The target is a DUF3077 domain-containing protein from Pseudomonas.

Target sequence: MNAHVKLNAAIATTTETCAFLMLPGGGHLLETKDACEMKTSLEVASSLAEGVRLFAQRLADDINDGGFVHLDEMKALSFCAEAAAAITTSVSRSIPEPDNAAD

Starting minibinder sequence: MTAEEFDEALQEAIEIMKNPDPEEVDSLPDGEFFLFLFLSFILSASSSSSSVASFLPRLPRSPRFRRRLRRFRRRIRR

Backbone model:
Amino acid sequence: MNAHVKLNAAIATTTETCAFLMLPGGGHLLETKDACEMKTSLEVASSLAEGVRLFAQRLADDINDGGFVHLDEMKALSFCAEAAAAITTSVSRSIPEPDNAAD
Amino acid sequence: MTAEEFDEALQEAIEIMKNPDPEEVDSLPDGEFFLFLFLSFILSASSSSSSVASFLPRLPRSPRFRRRLRRFRRRIRR
Repeated sequence: MNAHVKLNAAIATTTETCAFLMLPGGGHLLETKDACEMKTSLEVASSLAEGVRLFAQRLADDINDGGFVHLDEMKALSFCAEAAAAITTSVSRSIPEPDNAAD
Repeated sequence: MTAEEFDEALQEAIEIMKNPDPEEVDSLPDGEFFLFLFLSFILSASSSSSSVASFLPRLPRSPRFRRRLRRFRRRIRR
């Protein structure tokens, strides 16, 4: 048994890198750093998702009040969503498949 | 809009995404249409798909949806 995690696989403590922000020619502009603390990483992802929800709510209100949305606001929201997804994936990748998924 | 009203709009958008009806999407107010589009985009990003066309298999092919999207783009500024 490896000394890193001795409980079941659900108690991995560090993250794996996950690339995001696809470039036109292929590949990605950014990636999450590997070996981050899982709890801290998920807290950041949660905060980003909440920020996306709150900002999207304001944009919808502004649009219904006759306003406009700037393209860069949509791009910033998209970035935050992509980052949160990449962080979440970086945590998920570091958790091995449960042995007792018997069927 | 109150937090409760936003939550109700969000739940409605989620239900529409599960079984999208082009006429229902077409009739959404512009703010709710924006929410529907953005939620669809977020869900596709979490699946690591590089194409927006994979969000809602029926909607990307619908002429009604394409016309609705074109009308909404007039609310976007650079």

All structures and binding outcomes described here are computed predictions, and none has been measured in an experiment.

## G31E and F38I

The starting design serves as the first template, the best design so far, from which each mutant is made and against which it is judged. The first mutant carries two replacements in binder helix 3. G31 hydrogen bonds through its backbone to target N64, and F38 rests against target V52 and L77.

If G31E and F38I are made, the binder is predicted to bind the target better. The pose shifts: I38 settles on target A56, L59 and A60, and E31 lies against target N64. Binder F41 gains target L71 and M74, and binder I42 gains target L77. In exchange, binder M1, F6 and E32 lose their respective contacts with target D61, Q57 and N64. The smaller isoleucine may let the helix sit more snugly on this nonpolar surface, although the effects of the two replacements cannot be separated. Both enter the template.

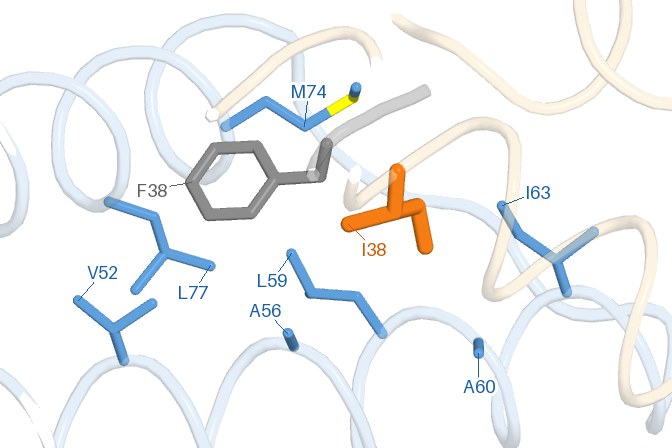
The F38I site with target V52, A56, L59, A60, I63, M74 and L77, showing the old side chain in gray, the new one in orange and target residues in blue. Throughout, dashed lines are the polar contacts of just the one model drawn; the text goes by what most predictions agree on, which may be fewer bonds.

## S46A

Binder S46, farther along helix 3, has no steady contact with the target. Its replacement by alanine removes a hydroxyl group.

Predicted binding by the S46A mutant trails that of the template. A46 grazes target S78 and E82, and the backbone of binder I42 gains a hydrogen bond to target S78. These added contacts do not explain the decline. The template keeps its serine.

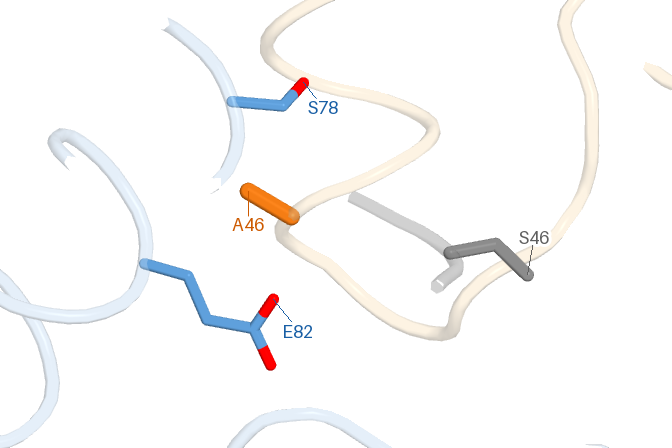
S46A beside target S78 and E82, with the old binder superimposed on the new pose.

## M1W and R75M

M1, in the binder's N-terminal loop, touches target Q57. R75, in binder helix 4, lies against target I63, G66 and F68, hydrogen bonds to the backbone of target G66, and pairs backbone to backbone with target V69.

The M1W/R75M mutant is expected to bind less avidly than the template. It cannot be placed on the target with confidence, so its contacts are unknown. Methionine lacks the hydrogen bond donors of the arginine side chain, and tryptophan adds bulk at the terminus; either could be responsible. Neither replacement is kept.

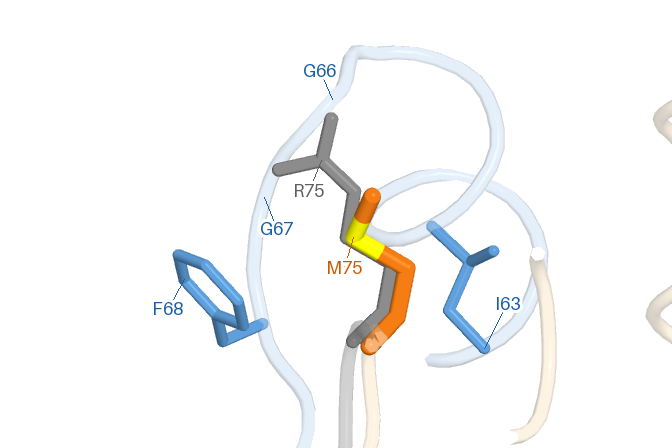
The R75M site with target I63, G66, G67 and F68.

## D7E and L10V

D7 and L10 belong to binder helix 1, and neither touches the target consistently. One replacement lengthens an acidic side chain, while the other shortens a nonpolar one.

Together, D7E and L10V stabilize the modelled complex. The new residues also lack steady target contacts, but nearby binder F6 now reaches target A56. The benefit may therefore be indirect, perhaps an adjustment in how helix 1 sits, and it cannot be assigned to either replacement alone. This mutant becomes the template.

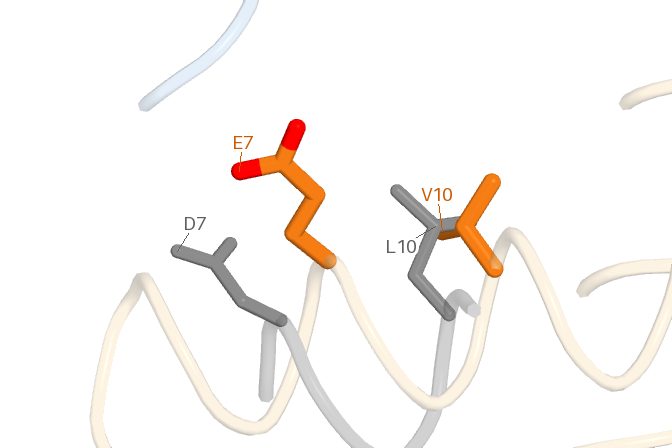
D7E and L10V on the binder, with no target residue near enough to be drawn.

## M1L and L35Y

Binder M1 touches target Q57 and makes a backbone hydrogen bond to target R53. L35, in binder helix 3, sits against target A60.

In the M1L/L35Y mutant, the predicted interaction is greatly weakened. L1 keeps the hydrogen bond but leaves target Q57, and Y35 spreads over target A56, Q57 and A60. Meanwhile binder A3 loses target R53, and binder F6 loses target A56. One reading is that the large phenol ring takes up room that helix 1 needs, though M1L may contribute too. The template is unchanged.

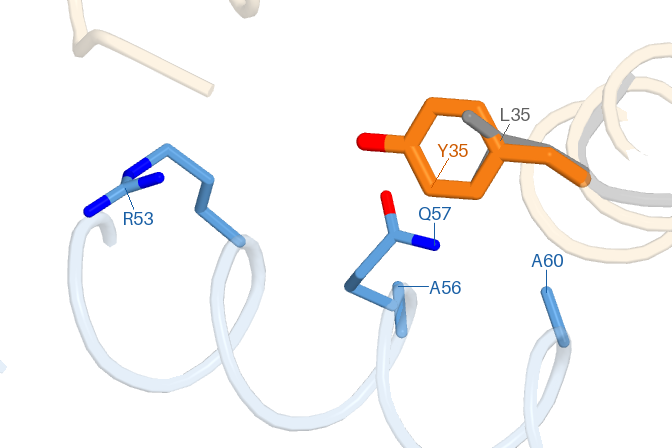
L35Y with target R53, A56, Q57 and A60.

## S49G

S49 lies in the binder loop after helix 3 and makes no lasting contact with the target. Glycine removes its side chain and allows the backbone more freedom.

With S49G, the binder is predicted to bind about equally well. G49 only brushes target K75, which suggests that this loop position contributes little to recognition. The replacement is not carried forward.

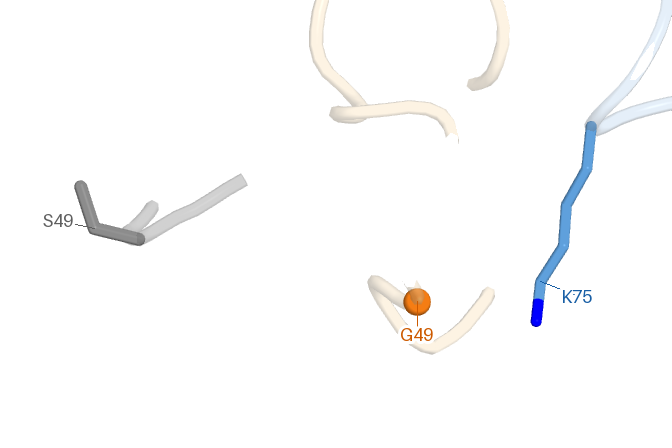
S49G near target K75, with the old binder superimposed on the new pose.

## E8K and E12A

Neither E8 nor E12, both in binder helix 1, has a steady partner on the target. The replacements reverse one negative charge and remove the other.

Computed binding by the E8K/E12A mutant resembles that of the template. K8 and A12 likewise stay out of the interface, so charge on this part of the helix appears to matter little. The template retains both glutamates.

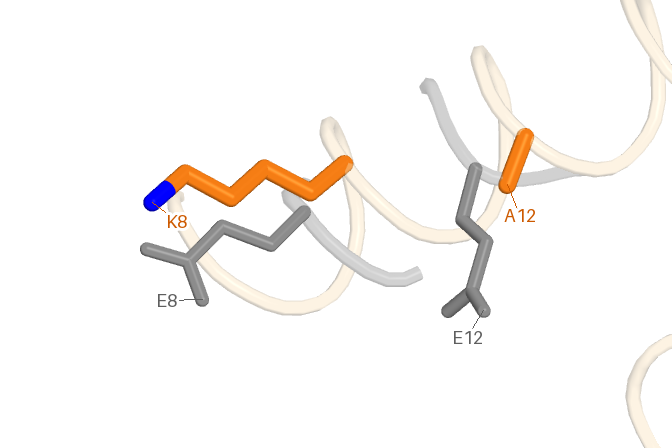
E8K and E12A on the binder, with no target residue within drawing distance.

## I38H and A45Q

Both replacements fall in binder helix 3. I38 nestles against target A56, L59 and A60, whereas A45 makes only glancing contact with target E82.

The I38H/A45Q mutant is predicted to bind far less avidly than the template, and no reliable pose emerges for it. A polar imidazole would be poorly matched to alanine and leucine side chains, which offer it no hydrogen bonds. That is a plausible cause, but the longer glutamine at binder position 45 could also interfere. Both replacements are dropped.

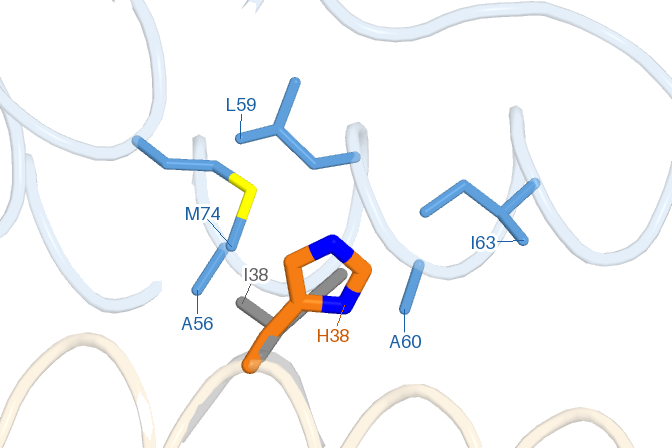
I38H among target A56, L59, A60, I63 and M74, with the mutant superimposed on the template's pose.

## F34P

F34, early in binder helix 3, leans on target I63 and N64. Proline exchanges its aromatic group for a compact ring that constrains the backbone.

F34P is computed to stabilize the complex. P34 retains target I63 and N64 and adds target A60, while binder E31 goes from resting against target N64 to forming a backbone hydrogen bond with it. Proline often disrupts the middle of a helix but is more easily accommodated near its beginning. Here its small ring probably allows a closer fit to the target helix. F34P joins the template.

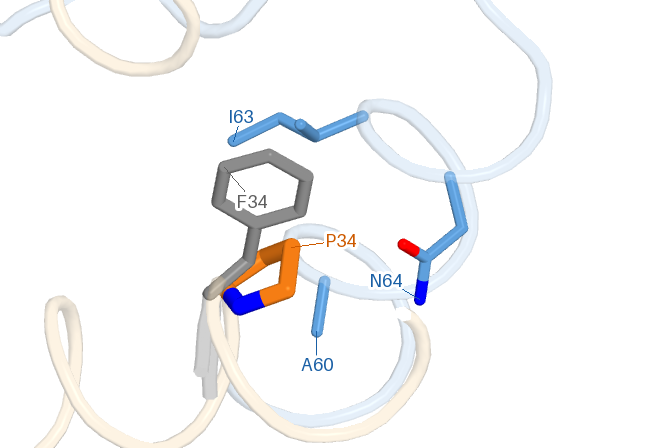
F34P with target A60, I63 and N64.

## E12A and P34F

Binder E12 still has no steady target contact, and binder P34 touches target A60, I63 and N64. This mutant shortens the former to alanine and returns the latter to phenylalanine.

In the E12A/P34F mutant, the modelled interaction is weakened. F34 touches target I63 and N64 but not A60. Binder E31 loses its hydrogen bond to target N64, although binder I42 gains a backbone hydrogen bond to target S78. Because F34P alone is favorable, and E12A makes little difference alongside E8K, the loss of proline is the likely cause. The template stands.

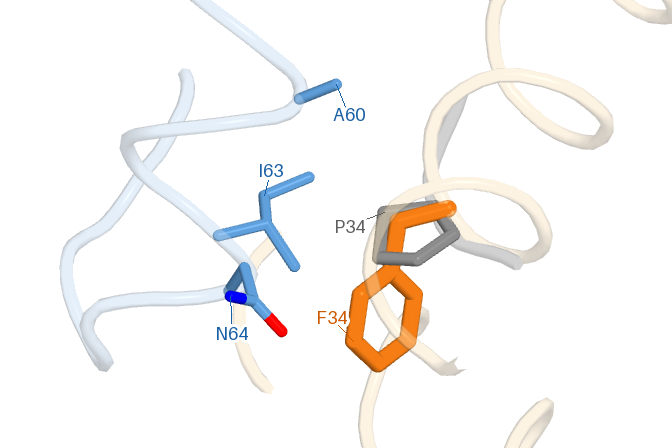
P34F with target A60, I63 and N64.

## S46A and L69Y

In the present template, binder S46 lightly touches target S78, A81 and E82. L69, in binder helix 4, has no consistent target contact.

If S46A and L69Y are made, the binder is expected to bind about as well as before. The backbones of binder A46 and I42 form hydrogen bonds to target S78, and Y69 finds no steady partner. S46A alone is unfavorable in an earlier template, so either the intervening replacements or L69Y may mask its cost. Neither replacement is adopted.

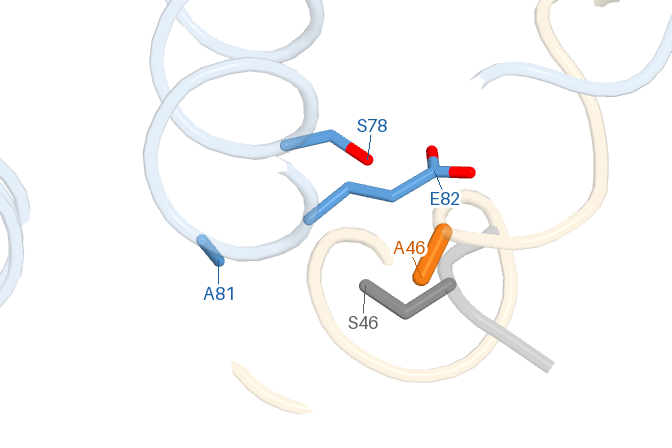
S46A with target S78, A81 and E82.

## E31P

E31, near the start of binder helix 3, uses its backbone to hydrogen bond to target N64. This mutant places a proline there.

Predicted binding by the E31P mutant falls far behind that of the template, and its position on the target is uncertain. Both glycine and glutamate can support the backbone bond to target N64. Proline has no amide hydrogen and restricts backbone geometry, so it may abolish that bond or distort the surrounding turn. The same residue type can thus have opposite effects one helical turn apart. E31 stays in the template.

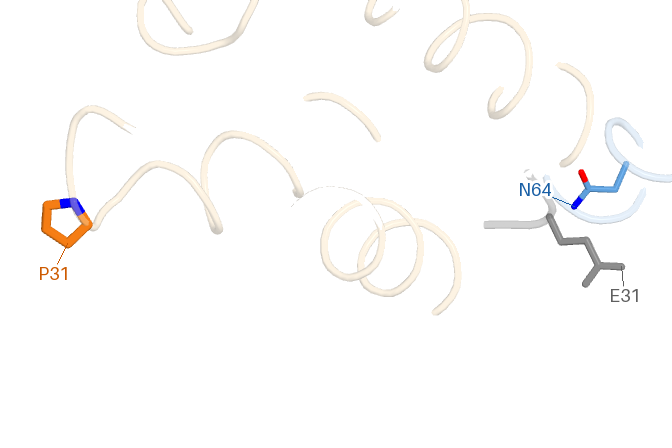
E31P beside target N64, with the mutant superimposed on the template's pose.

## S49D and R75G

Binder S49 now skims target M22. Binder R75 still lies along target I63, G66 and F68, with hydrogen bonds to the backbones of target G66 and V69.

The S49D/R75G mutant is expected to bind less avidly than the template. D49 has no steady target contact. G75 preserves the backbone pairing with target V69 but gives up the arginine's other contacts. Both mutants lacking R75 fare worse, which suggests that its side chain matters, although each carries a second replacement. The template keeps S49 and R75.

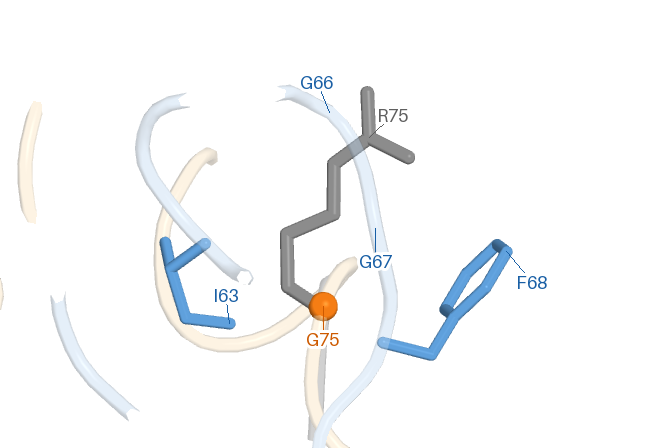
R75G with target I63, G66, G67 and F68.

## S40L

S40 sits in binder helix 3 but, unlike its neighbor F41, does not engage the target. Leucine makes the position larger and nonpolar.

S40L leaves the predicted stability of the complex essentially unchanged. L40 makes no steady target contact either, presumably because this side of the helix faces away from the interface. The replacement is not retained.

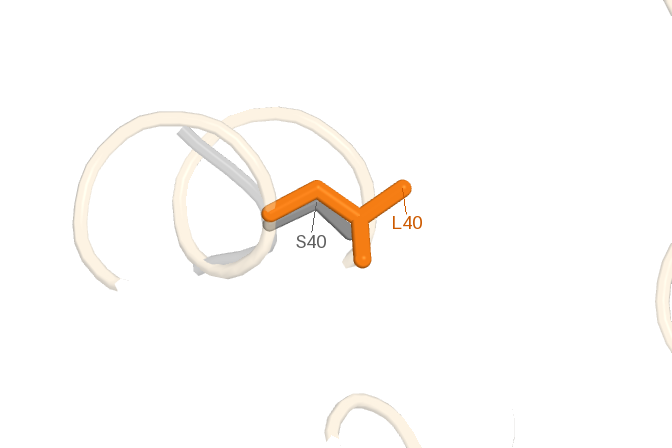
S40L on the binder, with no target residue close enough to appear.

## D30E and R78K

D30, in binder helix 3, just reaches target N64. The binder's C-terminal R78 rests on target L71, close to the like charge of target K75.

In the D30E/R78K mutant, the computed interaction is preserved. E30 touches target N64 just as lightly, and K78 makes a backbone hydrogen bond to target H70 in place of the arginine's contacts. Both replacements conserve charge, and the small gains and losses at the terminus may cancel. The template remains as it is.

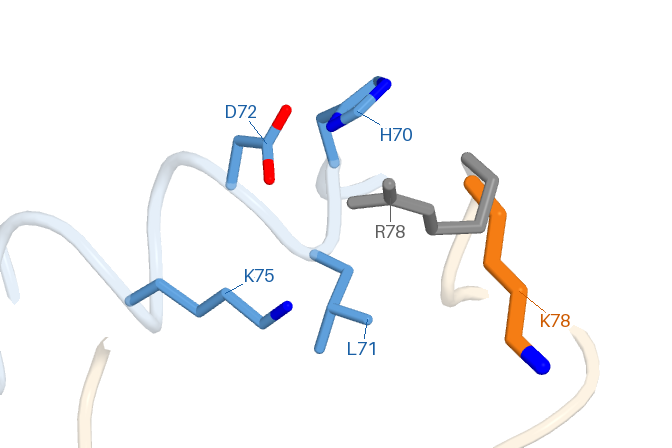
R78K with target H70, L71, D72 and K75.

## F6I and F41I

F6, in binder helix 1, lies against target R53 and A56. F41, in binder helix 3, spans target L71, M74 and K75. Each aromatic side chain is exchanged for a branched aliphatic one.

The F6I/F41I pair is predicted to destabilize the complex. I6 has no steady hold on the target, and I41 keeps only target M74. Binder M1 loses target Q57 and binder P34 loses target N64, while binder L35 gains target Q57. Isoleucine seems to lack the reach of phenylalanine at both sites, though the share of each is unknown. Neither replacement is kept.

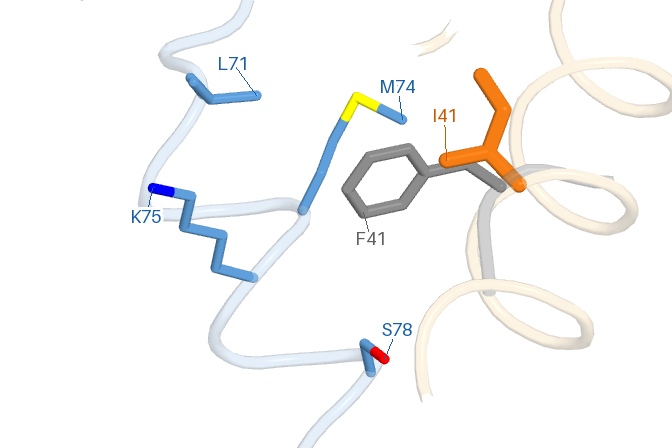
F41I with target L71, M74, K75 and S78.

## The resulting design

The best design overall is the template established by F34P, which also carries D7E, L10V, G31E and F38I. It is predicted to bind far better than the starting design, and its interface is modelled with confidence.

Final sequence: MTAEEFEEAVQEAIEIMKNPDPEEVDSLPDEEFPLFLILSFILSASSSSSSVASFLPRLPRSPRFRRRLRRFRRRIRR

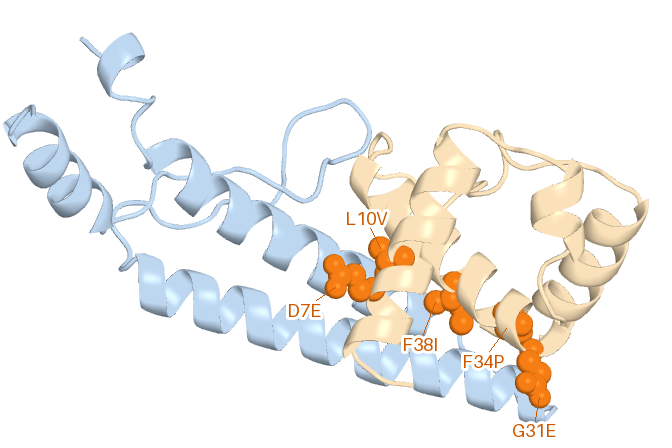
The whole final complex, with the target in pale blue, the binder in pale orange and the side chains that differ from the start as orange spheres.

## What the target wants

The predictions favor a nonpolar face on binder helix 3, with side chains sized to the surface they meet. Compact or aliphatic residues, binder P34, L35 and I38, suit the patch formed by target A56, L59, A60 and I63. Aromatic binder F41 covers target L71, M74 and K75, and binder I42 meets target L77 and S78. Binder position 31 is best left with a backbone able to hydrogen bond to target N64.

Other contacts flank this helix. Binder M1, A3 and aromatic F6 cover target R53, A56 and Q57. At the other end of the chain, binder F72 and I76 add nonpolar contacts, and binder R75 and R77 pair with the target backbone at V69 and L71. Arginine appears preferable at binder position 75, while positions 72, 76 and 77 are untested.

The predictions disfavor proline at binder position 31 and a return to phenylalanine at 34. Less certainly, since the evidence comes from paired replacements, they disfavor a bulky ring at 35, a polar residue at 38, and the loss of R75 or of the rings at 6 and 41. Replacements away from the interface mostly leave predicted binding unchanged, although D7E with L10V suggests that such positions can help indirectly.